# Designing a helical minibinder against DinB

A protein surface that mixes greasy side chains with charged ones poses a double problem. A binder must cover the nonpolar atoms without stranding nearby charges and backbone groups away from water. The site studied here, on the damage-inducible protein DinB from Actinomycetota, was such a surface, assembled from helices and loops.

Target sequence: MTNPVVDRSLKHMAWANSQMLHILSELPDEAINFSAWNLDWTVGKIAHHIVSAQGRLIARITSTDAPGELPELTTAQGVLDLIPVFKERDARILSLASTPDELRKFVLYGNDVEFLTSTLLVQSVHHATEHRAQISDILAANKMDVLNLDSISLYPFEKWERSQ

The starting minibinder had 64 residues: MSEREEALRDIAGALYKELFALKRSGDDSPETQQLIADTKAQIEVVWAEIIEEEKRQKAEEASV

Predicted complex (target, then binder):
């Protein structure tokens, strides 16, 4: 039985990612390519980074090969097309919450490392949260302050969940 | 970025906030759906003006 704090965190991550992606998919393509003080770190690149990291984390927990590369995100249509991959990976991570908390061995930045399954699961939540905040900040820096992190936090998530 | 483009982006941002508030409401009434459509149409107009303003700025830079 999954700890309710962990279960809620993973369910919120799935919902918040979906909320963000649907907002991004409505924006003009120019906004997908916005950056702030790192010209290579665009909204689309960060969204791509979130879902790519999810694939690597799933592979590490399940002892399978890392998935192939996903297409770069440079357009709103590209974001829309990638939403099913996000949903699949968010759901897969949630399903792995009951996985035995064993050390997982993999290569990270060229080094052999090992980390607990619980570390990988919680990392996915923090990683997505931090990068959603970066996307919000980049949009605001470009005068497109349309991703309100308060509207996709845990409190509105619970309200939405209870009304289903 | 010109003052005109900054003003246009402020308008677009406000329209997007209105659009997302309407969508978050969950109200699927004909009245709300019409407001969504109208807001999208306004965004298209404003964003087209942003694109034209960006073209004007690039042409002015190229003439120097």
């Amino acid at each position: 039985m999954t700890n309710p704090v962990v279960d809620r965190s993973l369910k919120h991550m799935a919902w918040a990612n979906s909320q963000m992606l649907h907002i991004l998919s409505e924006l003009p393509d120019e906004a997908i390519n916005f950056s702030a003080w790192n010209l290579d770190w665009t909204v689309g690149k960060i969204a791509h980074h979130i879902v790519s990291a999810q694939g690597r984390l799933i592979a590490r927990i399940t002892s399978t090969d890392a998935p192939g590369e996903l297409p770069e995100l440079t357009t709103a249509q590209g974001v829309l097309d990638l939403i099913p991959v996000f949903k699949e990976r968010d759901a897969r991570i949630l399903s792995l919450a009951s996985t035995p908390d064993e050390l997982r061995k993999f290569v990270l930045y060229g080094n052999d490392v090992e980390f607990l399954t619980s570390t990988l699961l919680v990392q996915s939540v923090h990683h997505a949260t931090e990068h959603r905040a970066q996307i919000s900040d980049i949009l605001a820096a470009n005068k497109m302050d349309v991703l309100n992190l308060d509207s996709i936090s845990l409190y509105p998530f619970e309200k939405w969940e209870r009304s289903q | 970025m010109s003052e005109r483009e900054e003003a246009l982006r402020d308008i677009a941002g406000a329209l997007y906030k209105e659009l997302f508030a309407l969508k978050r409401s969950g109200d699927d009434s004909p009245e709300t759906q019409q407001l969504i459509a109208d807001t999208k149409a306004q965004i298209e107009v404003v964003w087209a003006e942003i694109i034209e303003e960006e073209k004007r700025q690039k042409a002015e830079e190229a003439s120097v």

On the target, Ile23, Leu27, Pro28, Phe34, Met144 and Val146 offered nonpolar surface, Glu26, Glu30 and Asp145 carried negative charge, and Lys143 carried positive charge. The binder faced them with two helices, and each mutant was built from the current lead and compared with it. All structures and effects described here came from computation, and none was measured by experiment.

## The region around target Pro28 and Glu30

The first mutant, V45I with W47R, was expected to reduce affinity. In the second helix of the binder, Val45 had made no lasting contact, whereas Trp47 had rested against target Pro28, Glu30 and Met144. Arginine might have paired with the glutamate, but it was probably a poor substitute for a broad ring on this surface. The mutant could not be placed reliably, so its contacts were unknown.

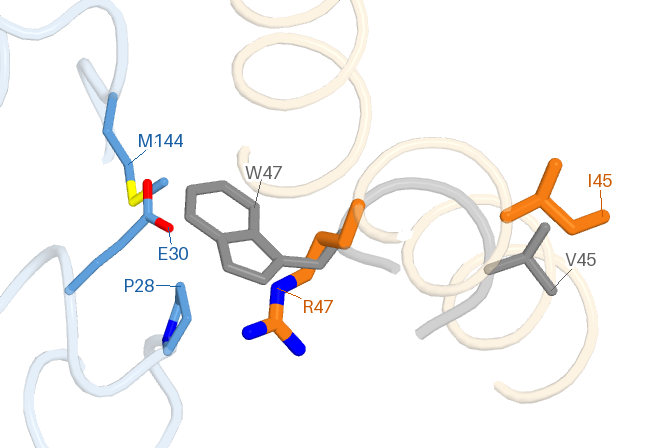
W47R and V45I near target Pro28, Glu30 and Met144, with old side chains in gray, new ones in orange and target residues in blue. Throughout, dashed lines are the polar contacts of just the one model drawn; only those that persist from model to model count as bonds in the text.

With R9A and E54F, computed binding went down sharply. Binder Arg9, in the first helix, had formed a salt bridge with target Glu30, leaned on Phe34 and Lys143, and hydrogen-bonded to the backbone of Asn142. Alanine could supply none of this. Removing binder Glu54 from beside the like-charged Glu30 apparently did not compensate, and no dependable pose emerged.

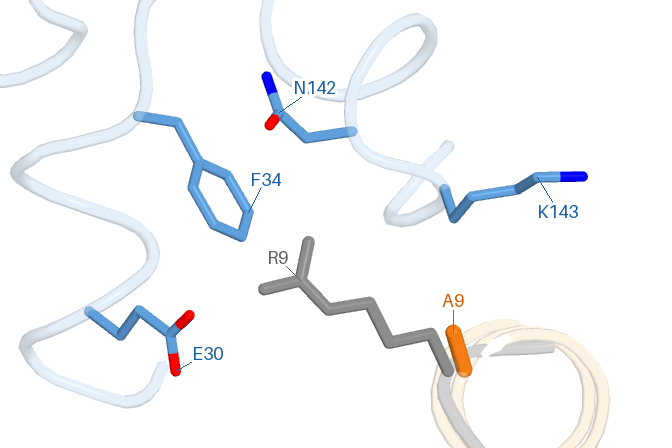
R9A with target Glu30, Phe34, Asn142 and Lys143.

K40F with E54R was also expected to reduce affinity. Binder Lys40 had only grazed target Glu26, and arginine at position 54 could in principle have turned repulsion from target Glu30 into attraction. The earlier contacts therefore explained little, and the uncertain pose left either change under suspicion.

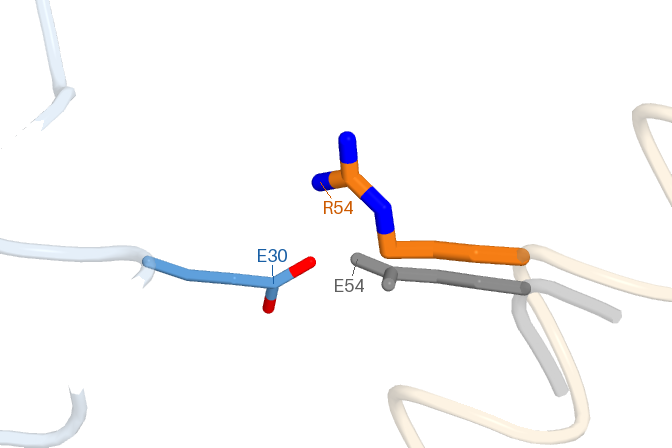
E54R beside target Glu30.

Combining G13N and W47Y made computed binding go up greatly. Binder Gly13 had hardly reached target Met144 and Val146, but Asn13 hydrogen-bonded to the backbone of Asp145. Tyr47 gave up target Met144, stayed against Pro28 and Glu30, and added a hydrogen bond to Glu30. Both new residues thus found polar partners, which plausibly contributed.

Elsewhere, binder Lys17 and Lys40 formed salt bridges with target Asp145 and Glu26, respectively, and binder Glu5 no longer crowded target Glu30. Binder Arg9 lost its contacts with target Phe34 and Asn142. This mutant became the current lead.

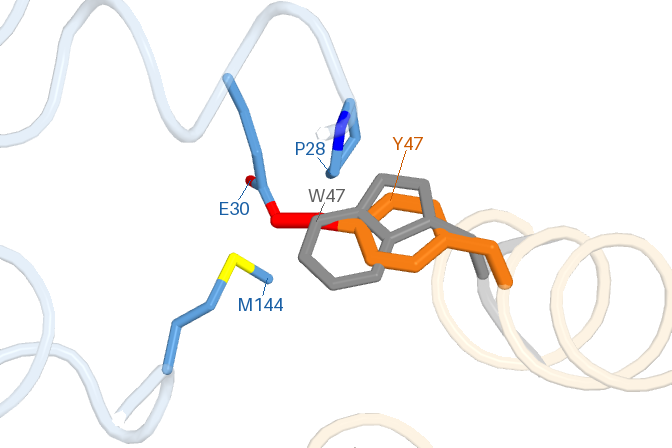
W47Y with target Pro28, Glu30 and Met144.

The pair E54K and K55A was expected to enhance affinity, and both changes were carried forward. Binder Lys54 replaced the like-charge encounter with a salt bridge to target Glu30, while position 55 made no steady contact before or after. Charge reversal was the likeliest explanation, although the earlier arginine mutant showed that a positive charge here did not guarantee a gain.

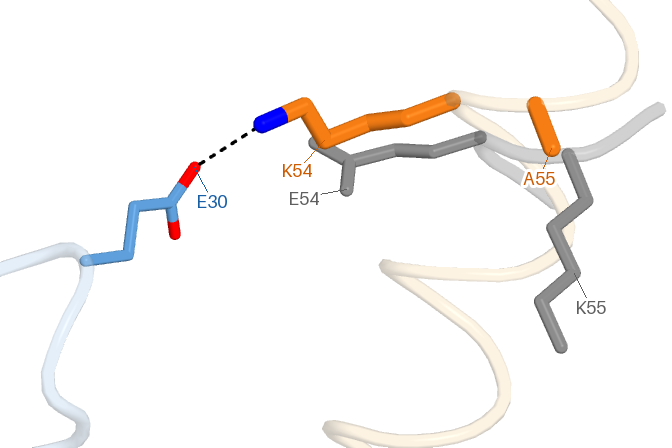
E54K and K55A, shown with target Glu30.

## The first helix and the nonpolar patch

Computed binding fell steeply with R9T and Y16P, and the model found no convincing arrangement of the complex. Threonine could not reproduce the salt bridge from binder Arg9 to target Glu30. Proline removed the ring that had covered target Leu27, Pro28 and Met144 and, lacking a backbone NH, may also have distorted the helix.

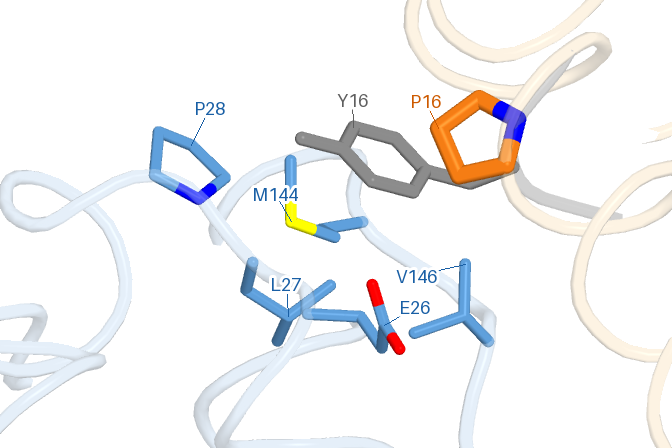
Y16P laid onto the earlier design's pose, with target Glu26, Leu27, Pro28, Met144 and Val146.

A mutant carrying Y16M, K23R and Y47V was expected to reduce affinity severely. Its pose was unresolved, but it lacked both binder tyrosines that had flanked target Pro28, along with the hydroxyl that had bonded to Glu30. Arginine preserved the charge with which binder Lys23 had met target Glu26, so the lost rings seemed the more likely cause.

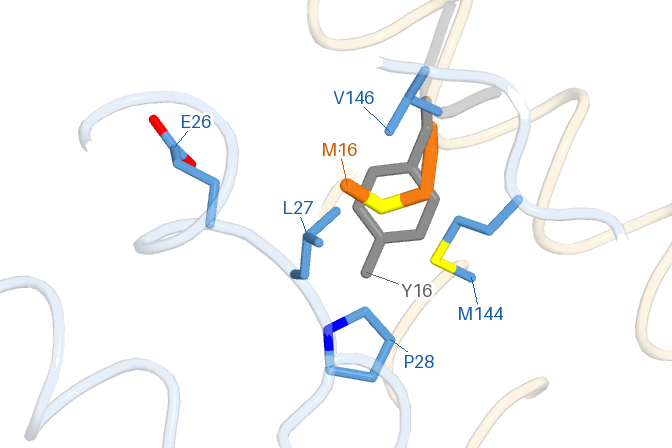
Y16M among target Glu26, Leu27, Pro28, Met144 and Val146.

R9W together with K23R sent computed binding far down. Binder Arg23 kept the salt bridge to target Glu26. Trp9 lay against target Lys143 and Met144 but could not replace the bridge to Glu30. In addition, binder Asp10 lost its bridge to target Lys143, and binder Tyr16 left Pro28 and Met144 while gaining Val146. The bulky ring may have disturbed its neighbors' fit.

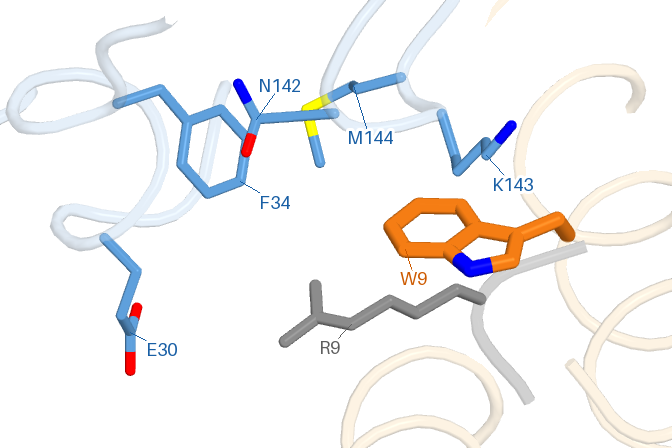
R9W with target Glu30, Phe34, Asn142, Lys143 and Met144.

For N13D, F20L and Y47F, the expected reduction in affinity was large. Each change looked conservative, yet each carried a possible cost. Aspartate put negative charge where binder Asn13 had bonded to the backbone of target Asp145. Leucine shrank binder Phe20, which had covered target Ile23, Glu26, Leu27 and Val146, and Phe47 lacked the hydroxyl for target Glu30. Without a trustworthy pose, these effects remained conjecture.

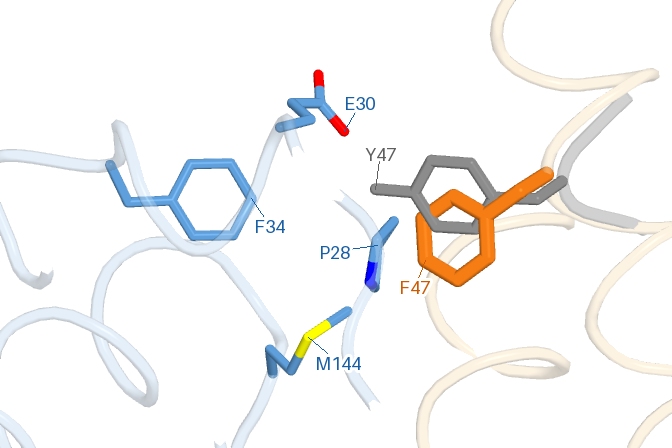
Y47F laid onto the earlier design's pose, with target Pro28, Glu30, Phe34 and Met144.

Computed binding went up with A12L and L19F, which entered the current lead. Neither binder position had held a steady contact. Now Leu12 just brushed target Met144, and Phe19 rested on target Glu26. Binder Tyr16 also regained target Val146 and a hydrogen bond to the Glu26 backbone, although binder Lys23 kept only its salt bridge there. The larger side chains perhaps helped seat the tyrosine between them.

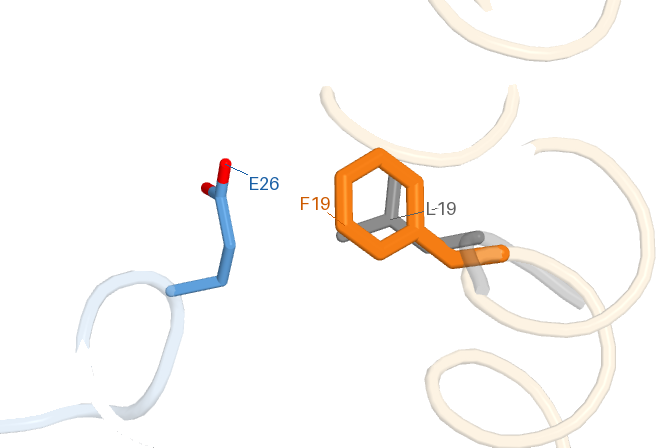
L19F beside target Glu26.

Y16H, K17R and K23R together were expected to reduce affinity greatly, and the binder's position became uncertain. The arginines retained the charges that had paired with target Asp145 and Glu26, though with different shapes. Histidine, smaller and more polar than tyrosine, was probably less able to cover target Leu27, Pro28, Met144 and Val146 while reaching the Glu26 backbone.

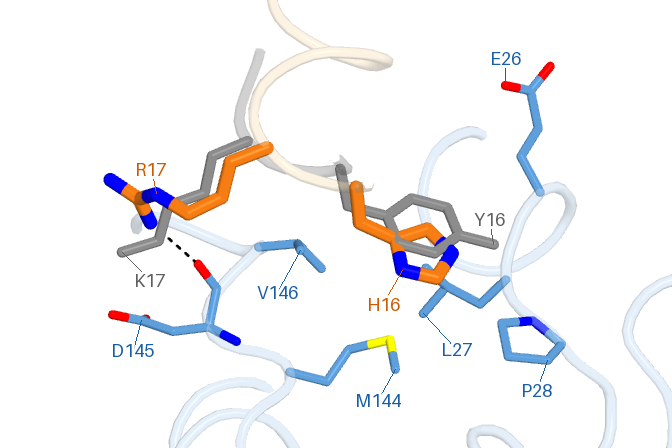
Y16H and K17R with target Glu26, Leu27, Pro28, Met144, Asp145 and Val146.

## The loop from target Lys143 to Val146 and its neighbors

The changes E6D, I51V and V64Q were expected to enhance affinity and were kept. Binder Glu6 had scarcely met target Lys143, whereas the shorter Asp6 formed a salt bridge and a backbone hydrogen bond with it. Binder positions 51 and 64 had no steady contact in either form. The aspartate was thus the most visible explanation, though it was not tested alone.

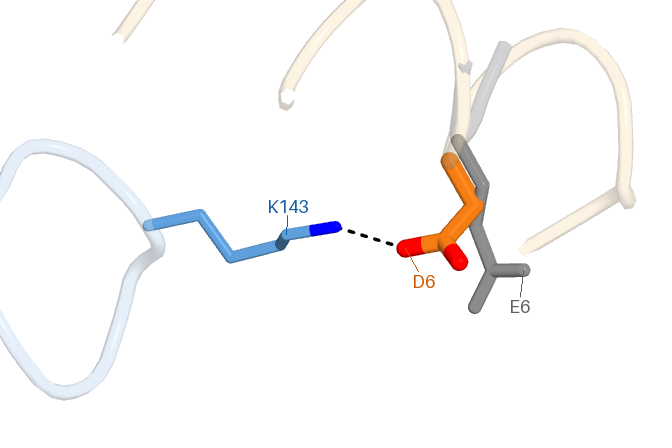
E6D beside target Lys143.

Under D10N and F20N, computed binding dropped a long way. Neutralizing binder Asp10 removed its salt bridge with target Lys143. Binder Asn20 still touched target Ile23 and bonded to the Val146 backbone, but lost the phenyl ring's packing against Glu26, Leu27 and Val146. New contacts elsewhere, including a hydrogen bond from binder Arg24 to target Gln19, apparently could not repay the lost charge pair and nonpolar cover.

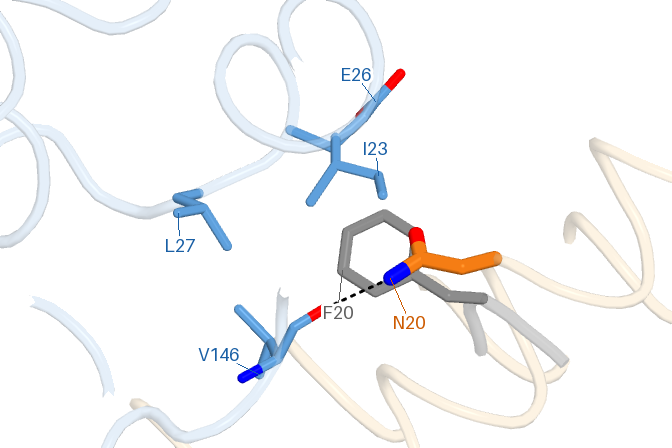
F20N with target Ile23, Glu26, Leu27 and Val146.

K17S with Y47H brought a large expected reduction in affinity. Binder His47 kept the tyrosine's contact with target Pro28 and its hydrogen bond to Glu30. Ser17, however, lost both the packing and the salt bridge that lysine had made with target Asp145, and binder Tyr16 slipped off target Met144. This pointed toward position 17, without clearing the smaller ring at 47.

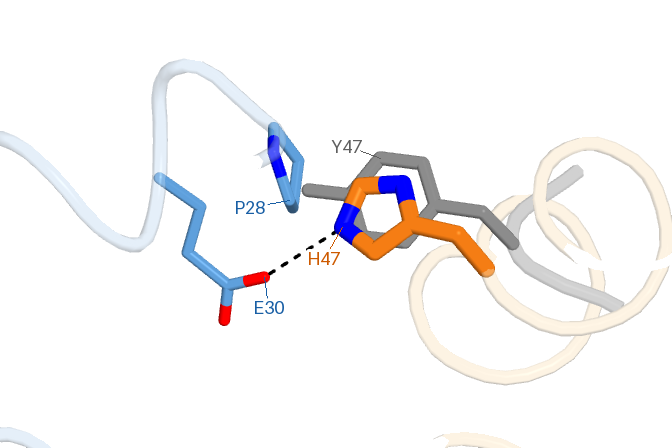
Y47H with target Pro28 and Glu30.

D6E and L12H left computed binding essentially unchanged, so the current lead stayed. Binder Glu6 again only skimmed target Lys143, giving up the aspartate's bonds, while His12 settled against target Pro28 and Met144 more fully than leucine had. A loss and a gain may have cancelled, or both may have mattered little.

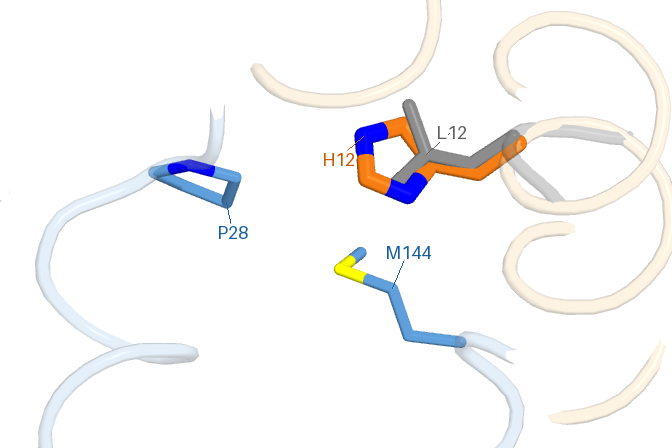
L12H with target Pro28 and Met144.

The combination of N13Y, Y16L and K17S was expected to reduce affinity markedly and yielded no credible pose. It removed the binder amide that had bonded to the backbone of target Asp145, the lysine that had paired with that residue's side chain, and the ring over the nonpolar patch. Tyrosine at position 13 may also have been too bulky.

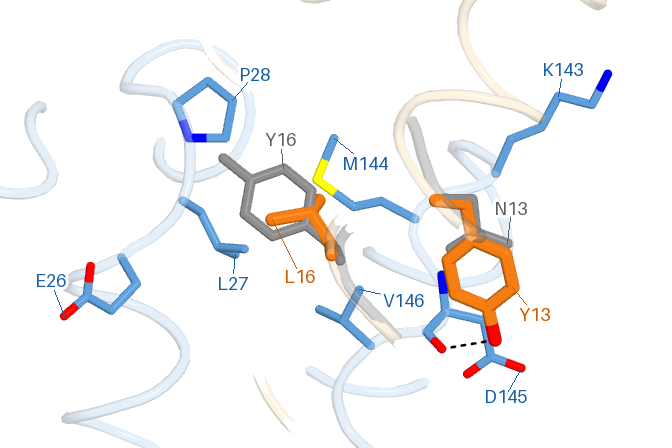
Y16L and N13Y with target Glu26, Leu27, Pro28, Lys143, Met144, Asp145 and Val146.

With L12Q and K40L, computed binding went down substantially. Binder Gln12 made fuller contact with target Met144, and Leu40 lost lysine's faint contact with target Glu26. These small differences did not explain the size of the drop. Indirect effects may have mattered, since binder Tyr16 lost target Val146 and its bond to the Glu26 backbone, and binder Tyr47 lost its hydrogen bond to target Glu30.

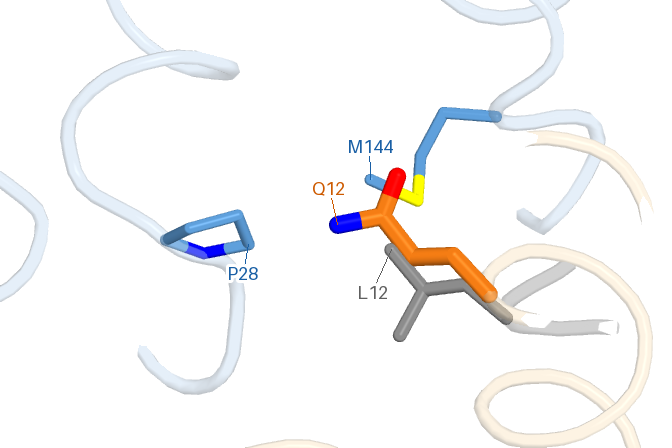
L12Q with target Pro28 and Met144.

## What the site wanted from a binder

The best design carried E6D, A12L, G13N, L19F, W47Y, I51V, E54K, K55A and V64Q. Its interface was modelled with confidence, and its predicted binding was far stronger than that of the starting design.

Final sequence: MSEREDALRDILNALYKEFFALKRSGDDSPETQQLIADTKAQIEVVYAEIVEEKARQKAEEASQ

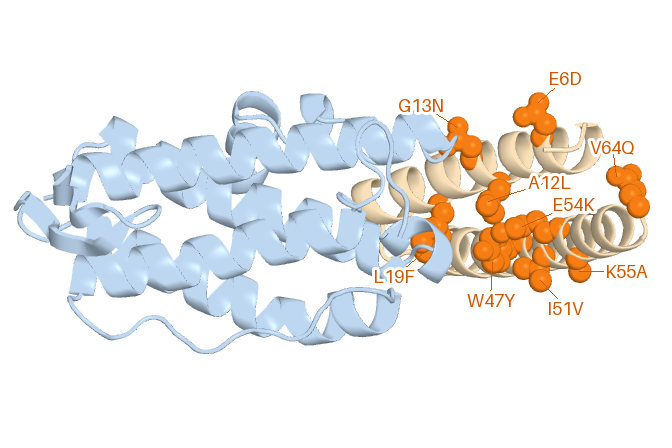
The whole final complex, with the target in pale blue, the binder in pale orange and side chains that differ from the start as orange spheres.

The predictions favored an aromatic center. Binder Tyr16 and Phe20 together covered target Ile23, Leu27, Pro28, Met144 and Val146, with Phe19 resting on Glu26. Binder Tyr47 combined a ring against target Pro28 with a hydrogen bond to Glu30, and Asn13 offered a compact, neutral partner for the backbone of target Asp145.

Around this center, the predictions favored complementary charges: binder Arg9 and Lys54 for target Glu30, Lys23 for target Glu26, Lys17 for target Asp145, and Asp6 and Asp10 for target Lys143. Binder positions 6 and 12 allowed some variation.

They argued against smaller or nonaromatic residues at binder positions 16 and 20, against giving up the charges at 9, 10, 17 or 40, and against leaving an acid beside target Glu30. Because the changes always came in groups, these preferences were inferences from combinations, and whether any of the designs really bound remained unknown.